Scientist: The target is cysteine proteinase inhibitor 1 from Actinidia chinensis var. chinensis: GRKRVAAGGWRPIENLNSAEVQDVAQFAVSEHNKQANDELQYQSVVRGYTQVVAGTNYRLVIAAKDGAVVGNYEAVVWDKPWMHFRNLTSFRKV

The starting minibinder is: ELSEEEREEKQAEMMRQAARKERKEMRKLGRMAAAGASKAELKAELKKFRKRMEKFVKEFLAQ

Co-folded model of the target and the binder:
Amino acid sequence: GRKRVAAGGWRPIENLNSAEVQDVAQFAVSEHNKQANDELQYQSVVRGYTQVVAGTNYRLVIAAKDGAVVGNYEAVVWDKPWMHFRNLTSFRKV
Amino acid sequence: ELSEEEREEKQAEMMRQAARKERKEMRKLGRMAAAGASKAELKAELKKFRKRMEKFVKEFLAQ
Repeated sequence: GRKRVAAGGWRPIENLNSAEVQDVAQFAVSEHNKQANDELQYQSVVRGYTQVVAGTNYRLVIAAKDGAVVGNYEAVVWDKPWMHFRNLTSFRKV
Repeated sequence: ELSEEEREEKQAEMMRQAARKERKEMRKLGRMAAAGASKAELKAELKKFRKRMEKFVKEFLAQ
């Protein structure tokens, strides 16, 4: 059994370059741009975590350009493929 | 102005409530199928549920 529980049971993502992680990260930046009327340009995933919660919850640190300046942004995306549900639940510069 | 721990707990509670709503919806879809609902009617209900879930998440996180 586990000796301690991280907040919500987050596990580090081992393969940041997987198609699944890249797709979620691109969605997060695109959705943020729509919601905030912003123009961030997705660059890469810096690090991330998943948790299993009736689907998958992703917590990603994404490198994205704001004009010429690269910044890091934390996104939380909740993905439920079986019902075609994907929601950006948090996005903030870190 | 929530701390990181408070934000995580708020999201965890939202996800617990969403899971309960999803289980209830699966039972509703089962009852509709047993009552003779068509594939089209079941798809339409799932689409409505998806929209209700999107609204629930938005409103919960705005609190």

All structures and binding outcomes here are computed, not measured.

What does Met15→Tyr + Glu54→Arg do to the binder?

Colleague: These sit in its first and second helices, respectively, with no assignable contacts because the starting design has no reliable placement on the target. The pair is predicted to be neutral. Placement stays uncertain, and the starting design is kept.

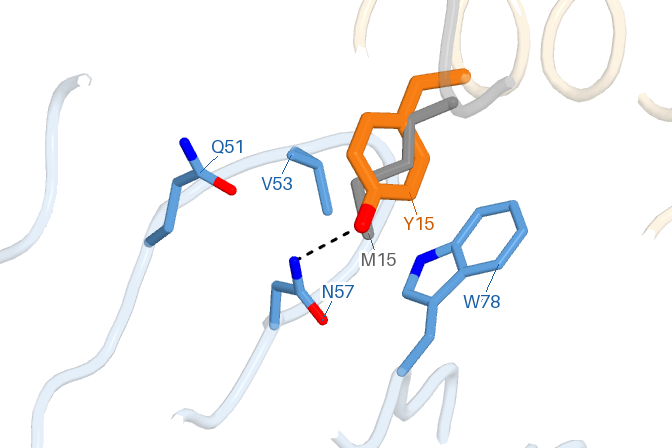
Met15→Tyr, with the old side chain gray, the new one orange, and target Gln51, Val53, Asn57 and Trp78 blue. These views use one predicted model apiece and draw its polar contacts as dashes; the description keeps to bonds found in a majority of the models.

Scientist: And Met15→Asn + Val57→Lys, again one swap per helix?

Colleague: Predicted affinity is lower than for the starting design. Neither docks convincingly, so contacts cannot explain the difference.

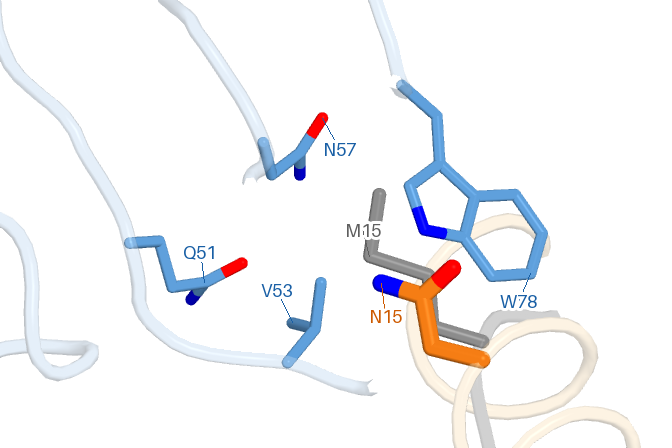
Met15→Asn, with target Gln51, Val53, Asn57 and Trp78.

Scientist: What about Gln11→Phe + Met15→Pro, both in the first helix?

Colleague: This is predicted to strengthen binding and becomes the best design so far. A defined pose appears: binder Phe11 rests against target Val76, Thr89 and Ser90, with a backbone hydrogen bond to Asn57, while binder Pro15 meets target Val53, Asn57 and Trp78. Both rings probably cover nonpolar surface on the target's strands, though neither swap can be credited alone.

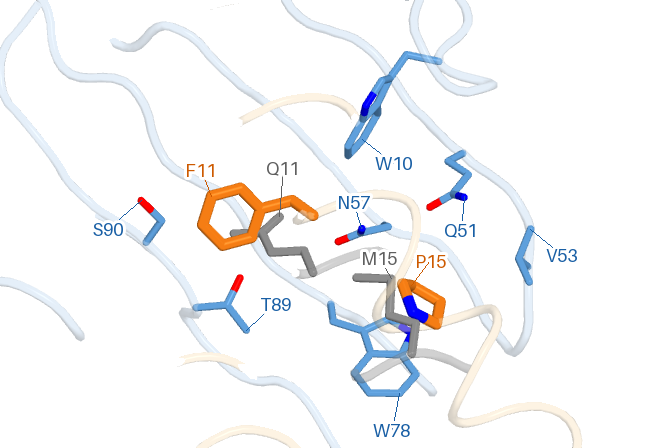
Gln11→Phe + Met15→Pro, with target Val53, Asn57, Trp78, Thr89 and Ser90.

Scientist: Building on that, what does Glu8→Asp do?

Colleague: Binder Glu8, in the first helix, lies against target Arg59, forming a salt bridge, and has a backbone hydrogen bond to target Trp10. Predicted affinity is far lower with the swap, and the pose becomes uncertain. Aspartate keeps the charge but is one carbon shorter, so reach may matter.

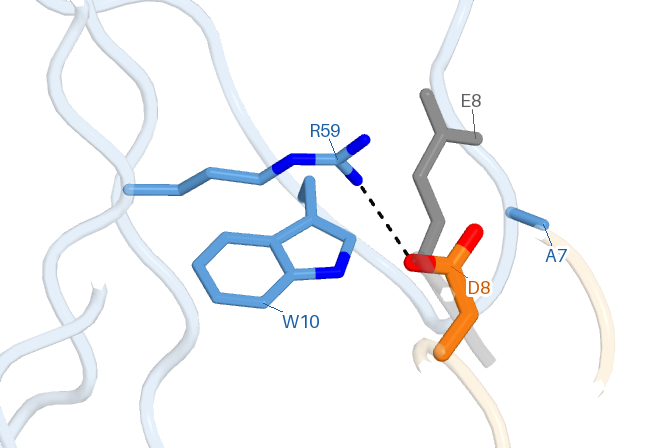
Glu8→Asp, with target Ala7, Trp10 and Arg59.

Scientist: And Arg50→Glu, in the second helix?

Colleague: The arginine contacts target Met83 and Phe85 and hydrogen-bonds to the Met83 backbone. Reversing its charge is predicted to be strongly deleterious, leaving no dependable pose. Glutamate's side chain cannot donate that hydrogen bond, which may contribute.

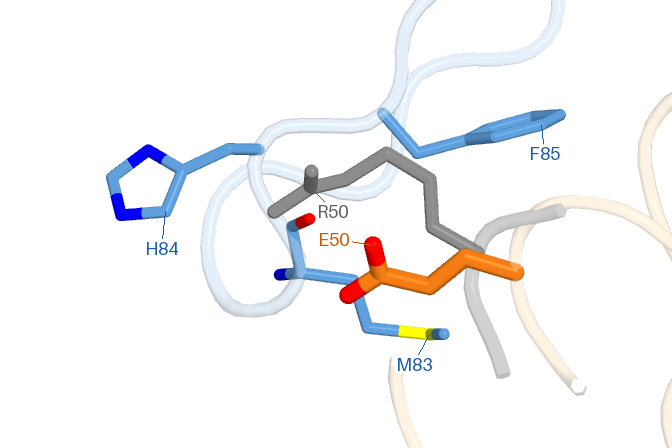
Arg50→Glu, with target Met83, His84 and Phe85.

Scientist: How does Glu5→Gln fare?

Colleague: This first-helix glutamate has no consistent target partner. The swap is predicted to weaken binding greatly, and the binder loses its clear placement. Direct contacts do not explain this.

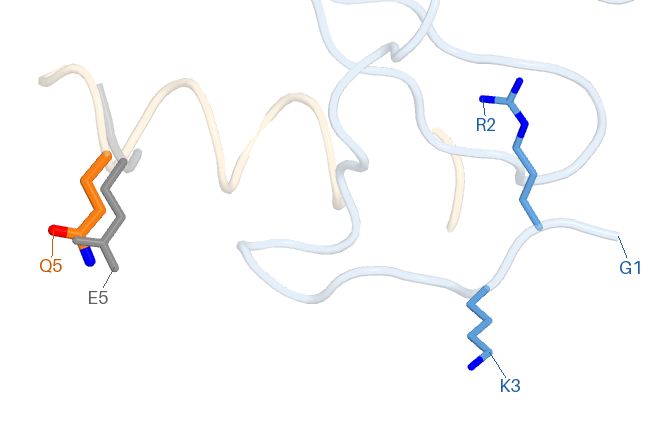
Glu5→Gln, with target Gly1, Arg2 and Lys3.

Scientist: What about Phe11→Met + Arg50→Asn?

Colleague: The phenylalanine covers target Val76, Thr89 and Ser90, and the arginine lies along Met83 and Phe85. Predicted affinity is much lower, with no settled pose. Losing the broad ring, the arginine's reach or both could be responsible.

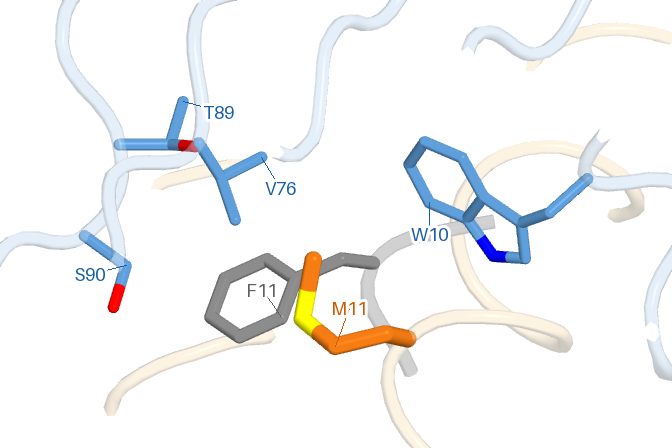
Phe11→Met, with target Trp10, Val76, Thr89 and Ser90.

Scientist: And Ala19→Ile + Glu22→Arg, further along the first helix?

Colleague: The alanine only grazes target Ala54. The glutamate forms a salt bridge with target Lys80 and both touches and hydrogen-bonds to Trp82. The pair is predicted to be highly deleterious, and docking becomes unclear. Arginine might repel that lysine, although the bulkier isoleucine could also matter.

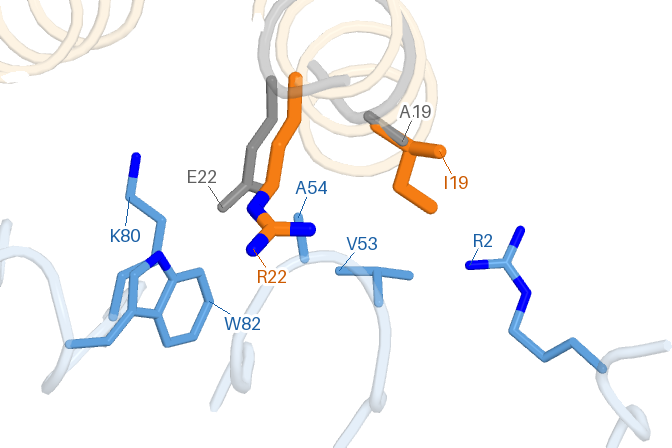
Ala19→Ile + Glu22→Arg, with target Val53, Ala54, Lys80 and Trp82.

Scientist: What happens with Leu61→Asn?

Colleague: The leucine, in the loop after the second helix, leans on target Thr89. The swap is predicted to weaken binding sharply, with no reliable placement. Asparagine is similar in size but polar, suggesting that this contact benefits from a nonpolar side chain.

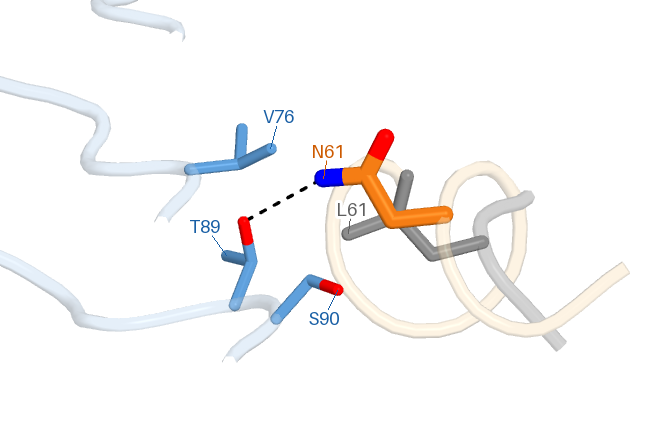
Leu61→Asn, with the old binder overlaid on the new pose and target Val76, Thr89 and Ser90.

Scientist: And Val57→Asp + Leu61→His?

Colleague: The valine touches target Trp78, and the leucine Thr89. Predicted affinity is far lower, and the pose is unresolved. Burying charged or polar groups at these contacts is plausibly costly, but the two effects cannot be separated.

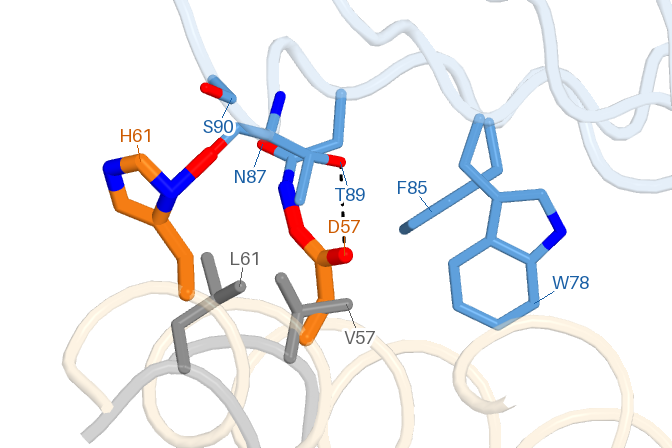
Val57→Asp + Leu61→His, with target Trp78, Phe85, Asn87 and Thr89.

Scientist: What does Glu8→Tyr + Met53→Phe do?

Colleague: The glutamate pairs with target Arg59, while the second-helix methionine nestles against target Trp78 and Phe85. This variant is predicted to be deleterious and has no trustworthy pose. Tyrosine cannot keep the salt bridge, and rigid phenylalanine may fit less well than flexible methionine.

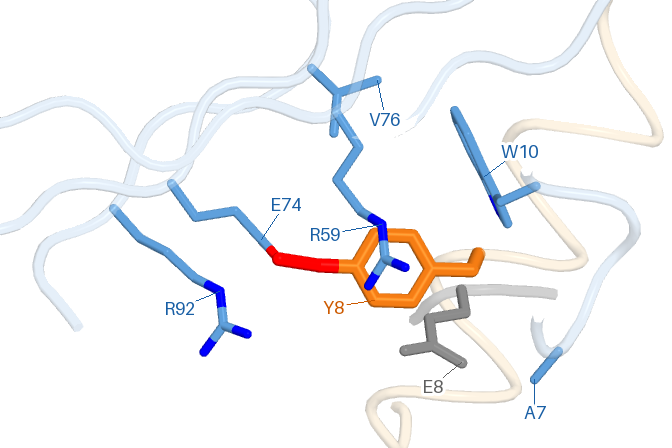
Glu8→Tyr, with target Trp10, Arg59, Glu74 and Arg92.

Scientist: How about Glu54→Ile?

Colleague: That glutamate rests on target Phe85. Predicted affinity is much lower with isoleucine, and the placement becomes doubtful. Simply being nonpolar apparently isn't enough here; a short, branched side chain may have the wrong shape.

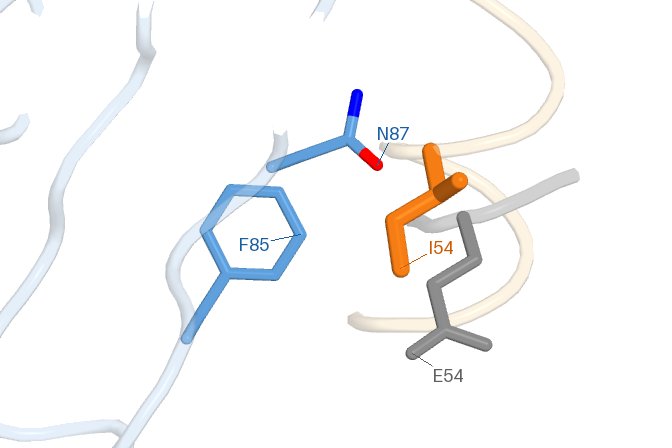
Glu54→Ile, with target Phe85 and Asn87.

Scientist: And Glu8→Trp + Ala12→His?

Colleague: The glutamate has its bridge to target Arg59. The alanine, one turn along, touches target Trp10 and has a backbone hydrogen bond to Gln51. Together the swaps are predicted to weaken binding severely, leaving no clear pose. Crowding or the lost charge could explain it.

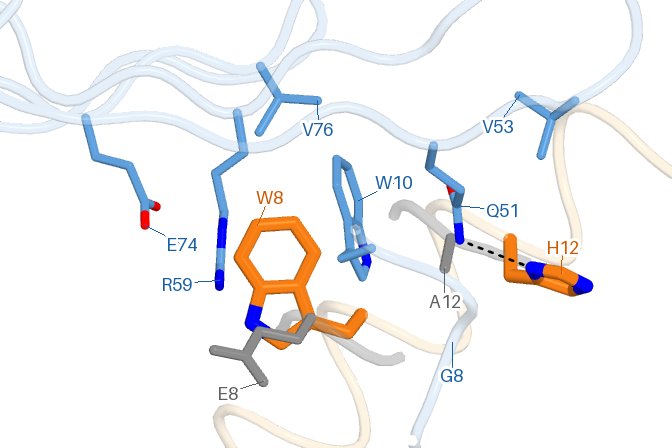
Glu8→Trp + Ala12→His, with target Trp10, Gln51, Val53 and Arg59.

Scientist: What about Glu54→Tyr?

Colleague: The best design so far still carries only Gln11→Phe + Met15→Pro, with its Glu54 against target Phe85. The swap is predicted to be strongly beneficial and is carried forward. Tyrosine contacts target Phe85 and Asn87 and hydrogen-bonds to the Arg86 backbone, while binder Met53 gains contact with target Met83. A long aromatic side chain tipped with a hydroxyl probably suits this strand, offering both flat packing and a hydrogen bond that isoleucine cannot supply.

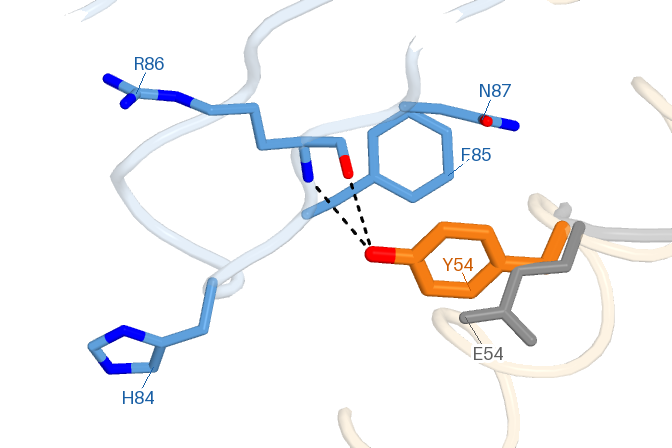
Glu54→Tyr, with target His84, Phe85, Arg86 and Asn87.

Scientist: From there, what does Pro15→Phe + Ala19→Arg do?

Colleague: The proline sits against target Val53, Asn57 and Trp78, and the alanine brushes Val53 and Ala54. Predicted affinity is far lower. The new residues keep those partners, but binder Arg7 loses its salt bridge to target Glu74 and its packing against Arg92, and binder Glu8 loses its backbone hydrogen bond to target Trp10. The added bulk may shift the helix, disturbing contacts several turns away.

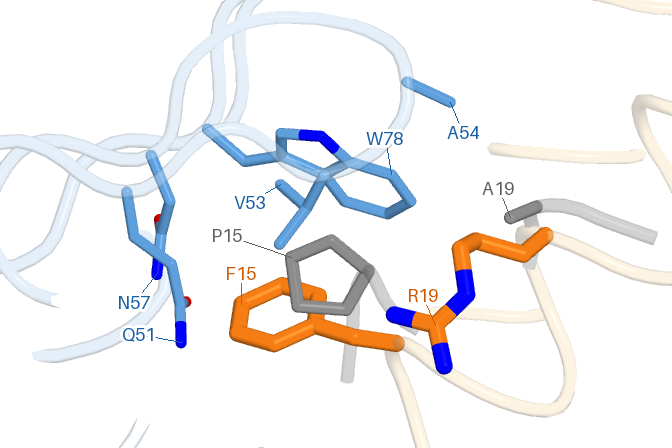
Pro15→Phe + Ala19→Arg, with target Val53, Ala54, Asn57 and Trp78.

Scientist: And Ala33→Val + Val57→Ala?

Colleague: Binder Ala33, in the first helix, has no lasting target contact, and Val57 touches target Trp78. Predicted affinity is slightly higher than for the best design so far, so both swaps stay. Binder Val33 still has no steady partner, while Ala57 touches target Trp78 and now Asn87. Binder Phe11 gains contact with target Trp10 and a backbone hydrogen bond to Gln51, but binder Glu8 loses its backbone bond to target Trp10 and its packing against Arg59. One like-charge pairing disappears, binder Glu4 with target Glu74, and another appears, binder Arg7 with target Arg59. The smaller alanine may let the helices settle differently, though its effect isn't isolated.

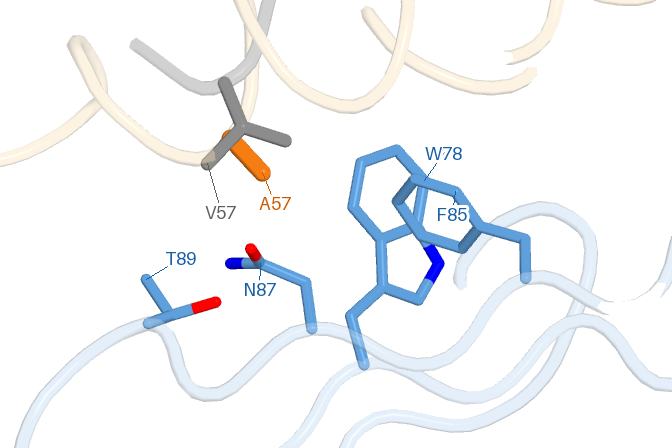
Val57→Ala, with target Trp78, Phe85, Asn87 and Thr89.

Scientist: Which design is best overall?

Colleague: The one carrying Gln11→Phe + Met15→Pro + Ala33→Val + Glu54→Tyr + Val57→Ala. Its predicted affinity is far higher than the starting design's, with moderate confidence in the interface. Its sequence is: ELSEEEREEKFAEMPRQAARKERKEMRKLGRMVAAGASKAELKAELKKFRKRMYKFAKEFLAQ

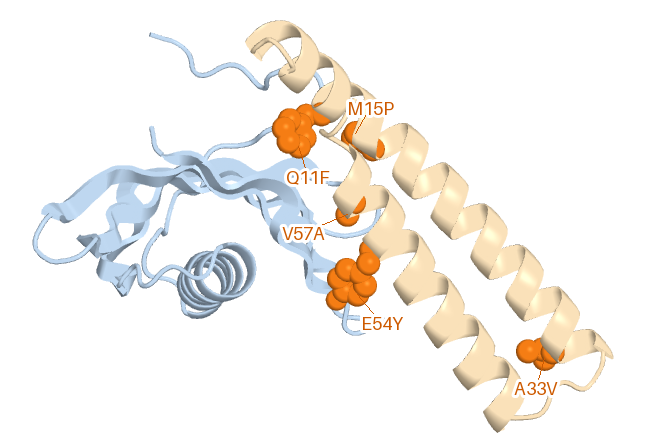
The final complex, with the target pale blue, the binder pale orange and side chains that differ from the start as orange spheres.

Scientist: So what does this target want from a binder?

Colleague: The predictions favor nonpolar packing across its strands, bordered by matched charges. On the first helix, that means aromatic Phe11 against target Trp10 and Val76, with Met14, compact Pro15 and Ala18 around target Val53. Binder Glu4, Arg7, Glu8 and Glu22 pair with target Arg92, Glu74, Arg59 and Lys80, respectively.

On the second helix, they favor Arg50 and Tyr54, which both cover target Phe85 and hydrogen-bond to the target's backbone; the tyrosine is the clearest single gain. Small, nonpolar Ala57 appears to suit target Trp78, as the binder's Leu61 suits target Thr89.

They disfavor shortening binder Glu8, neutralizing Glu5, reversing the charge at 50, isoleucine at 54 and polar residues at 61. Less certainly, since those swaps come in pairs, they also disfavor a charge at 57, a positive residue at 22 and extra bulk at 12, 15 and 19.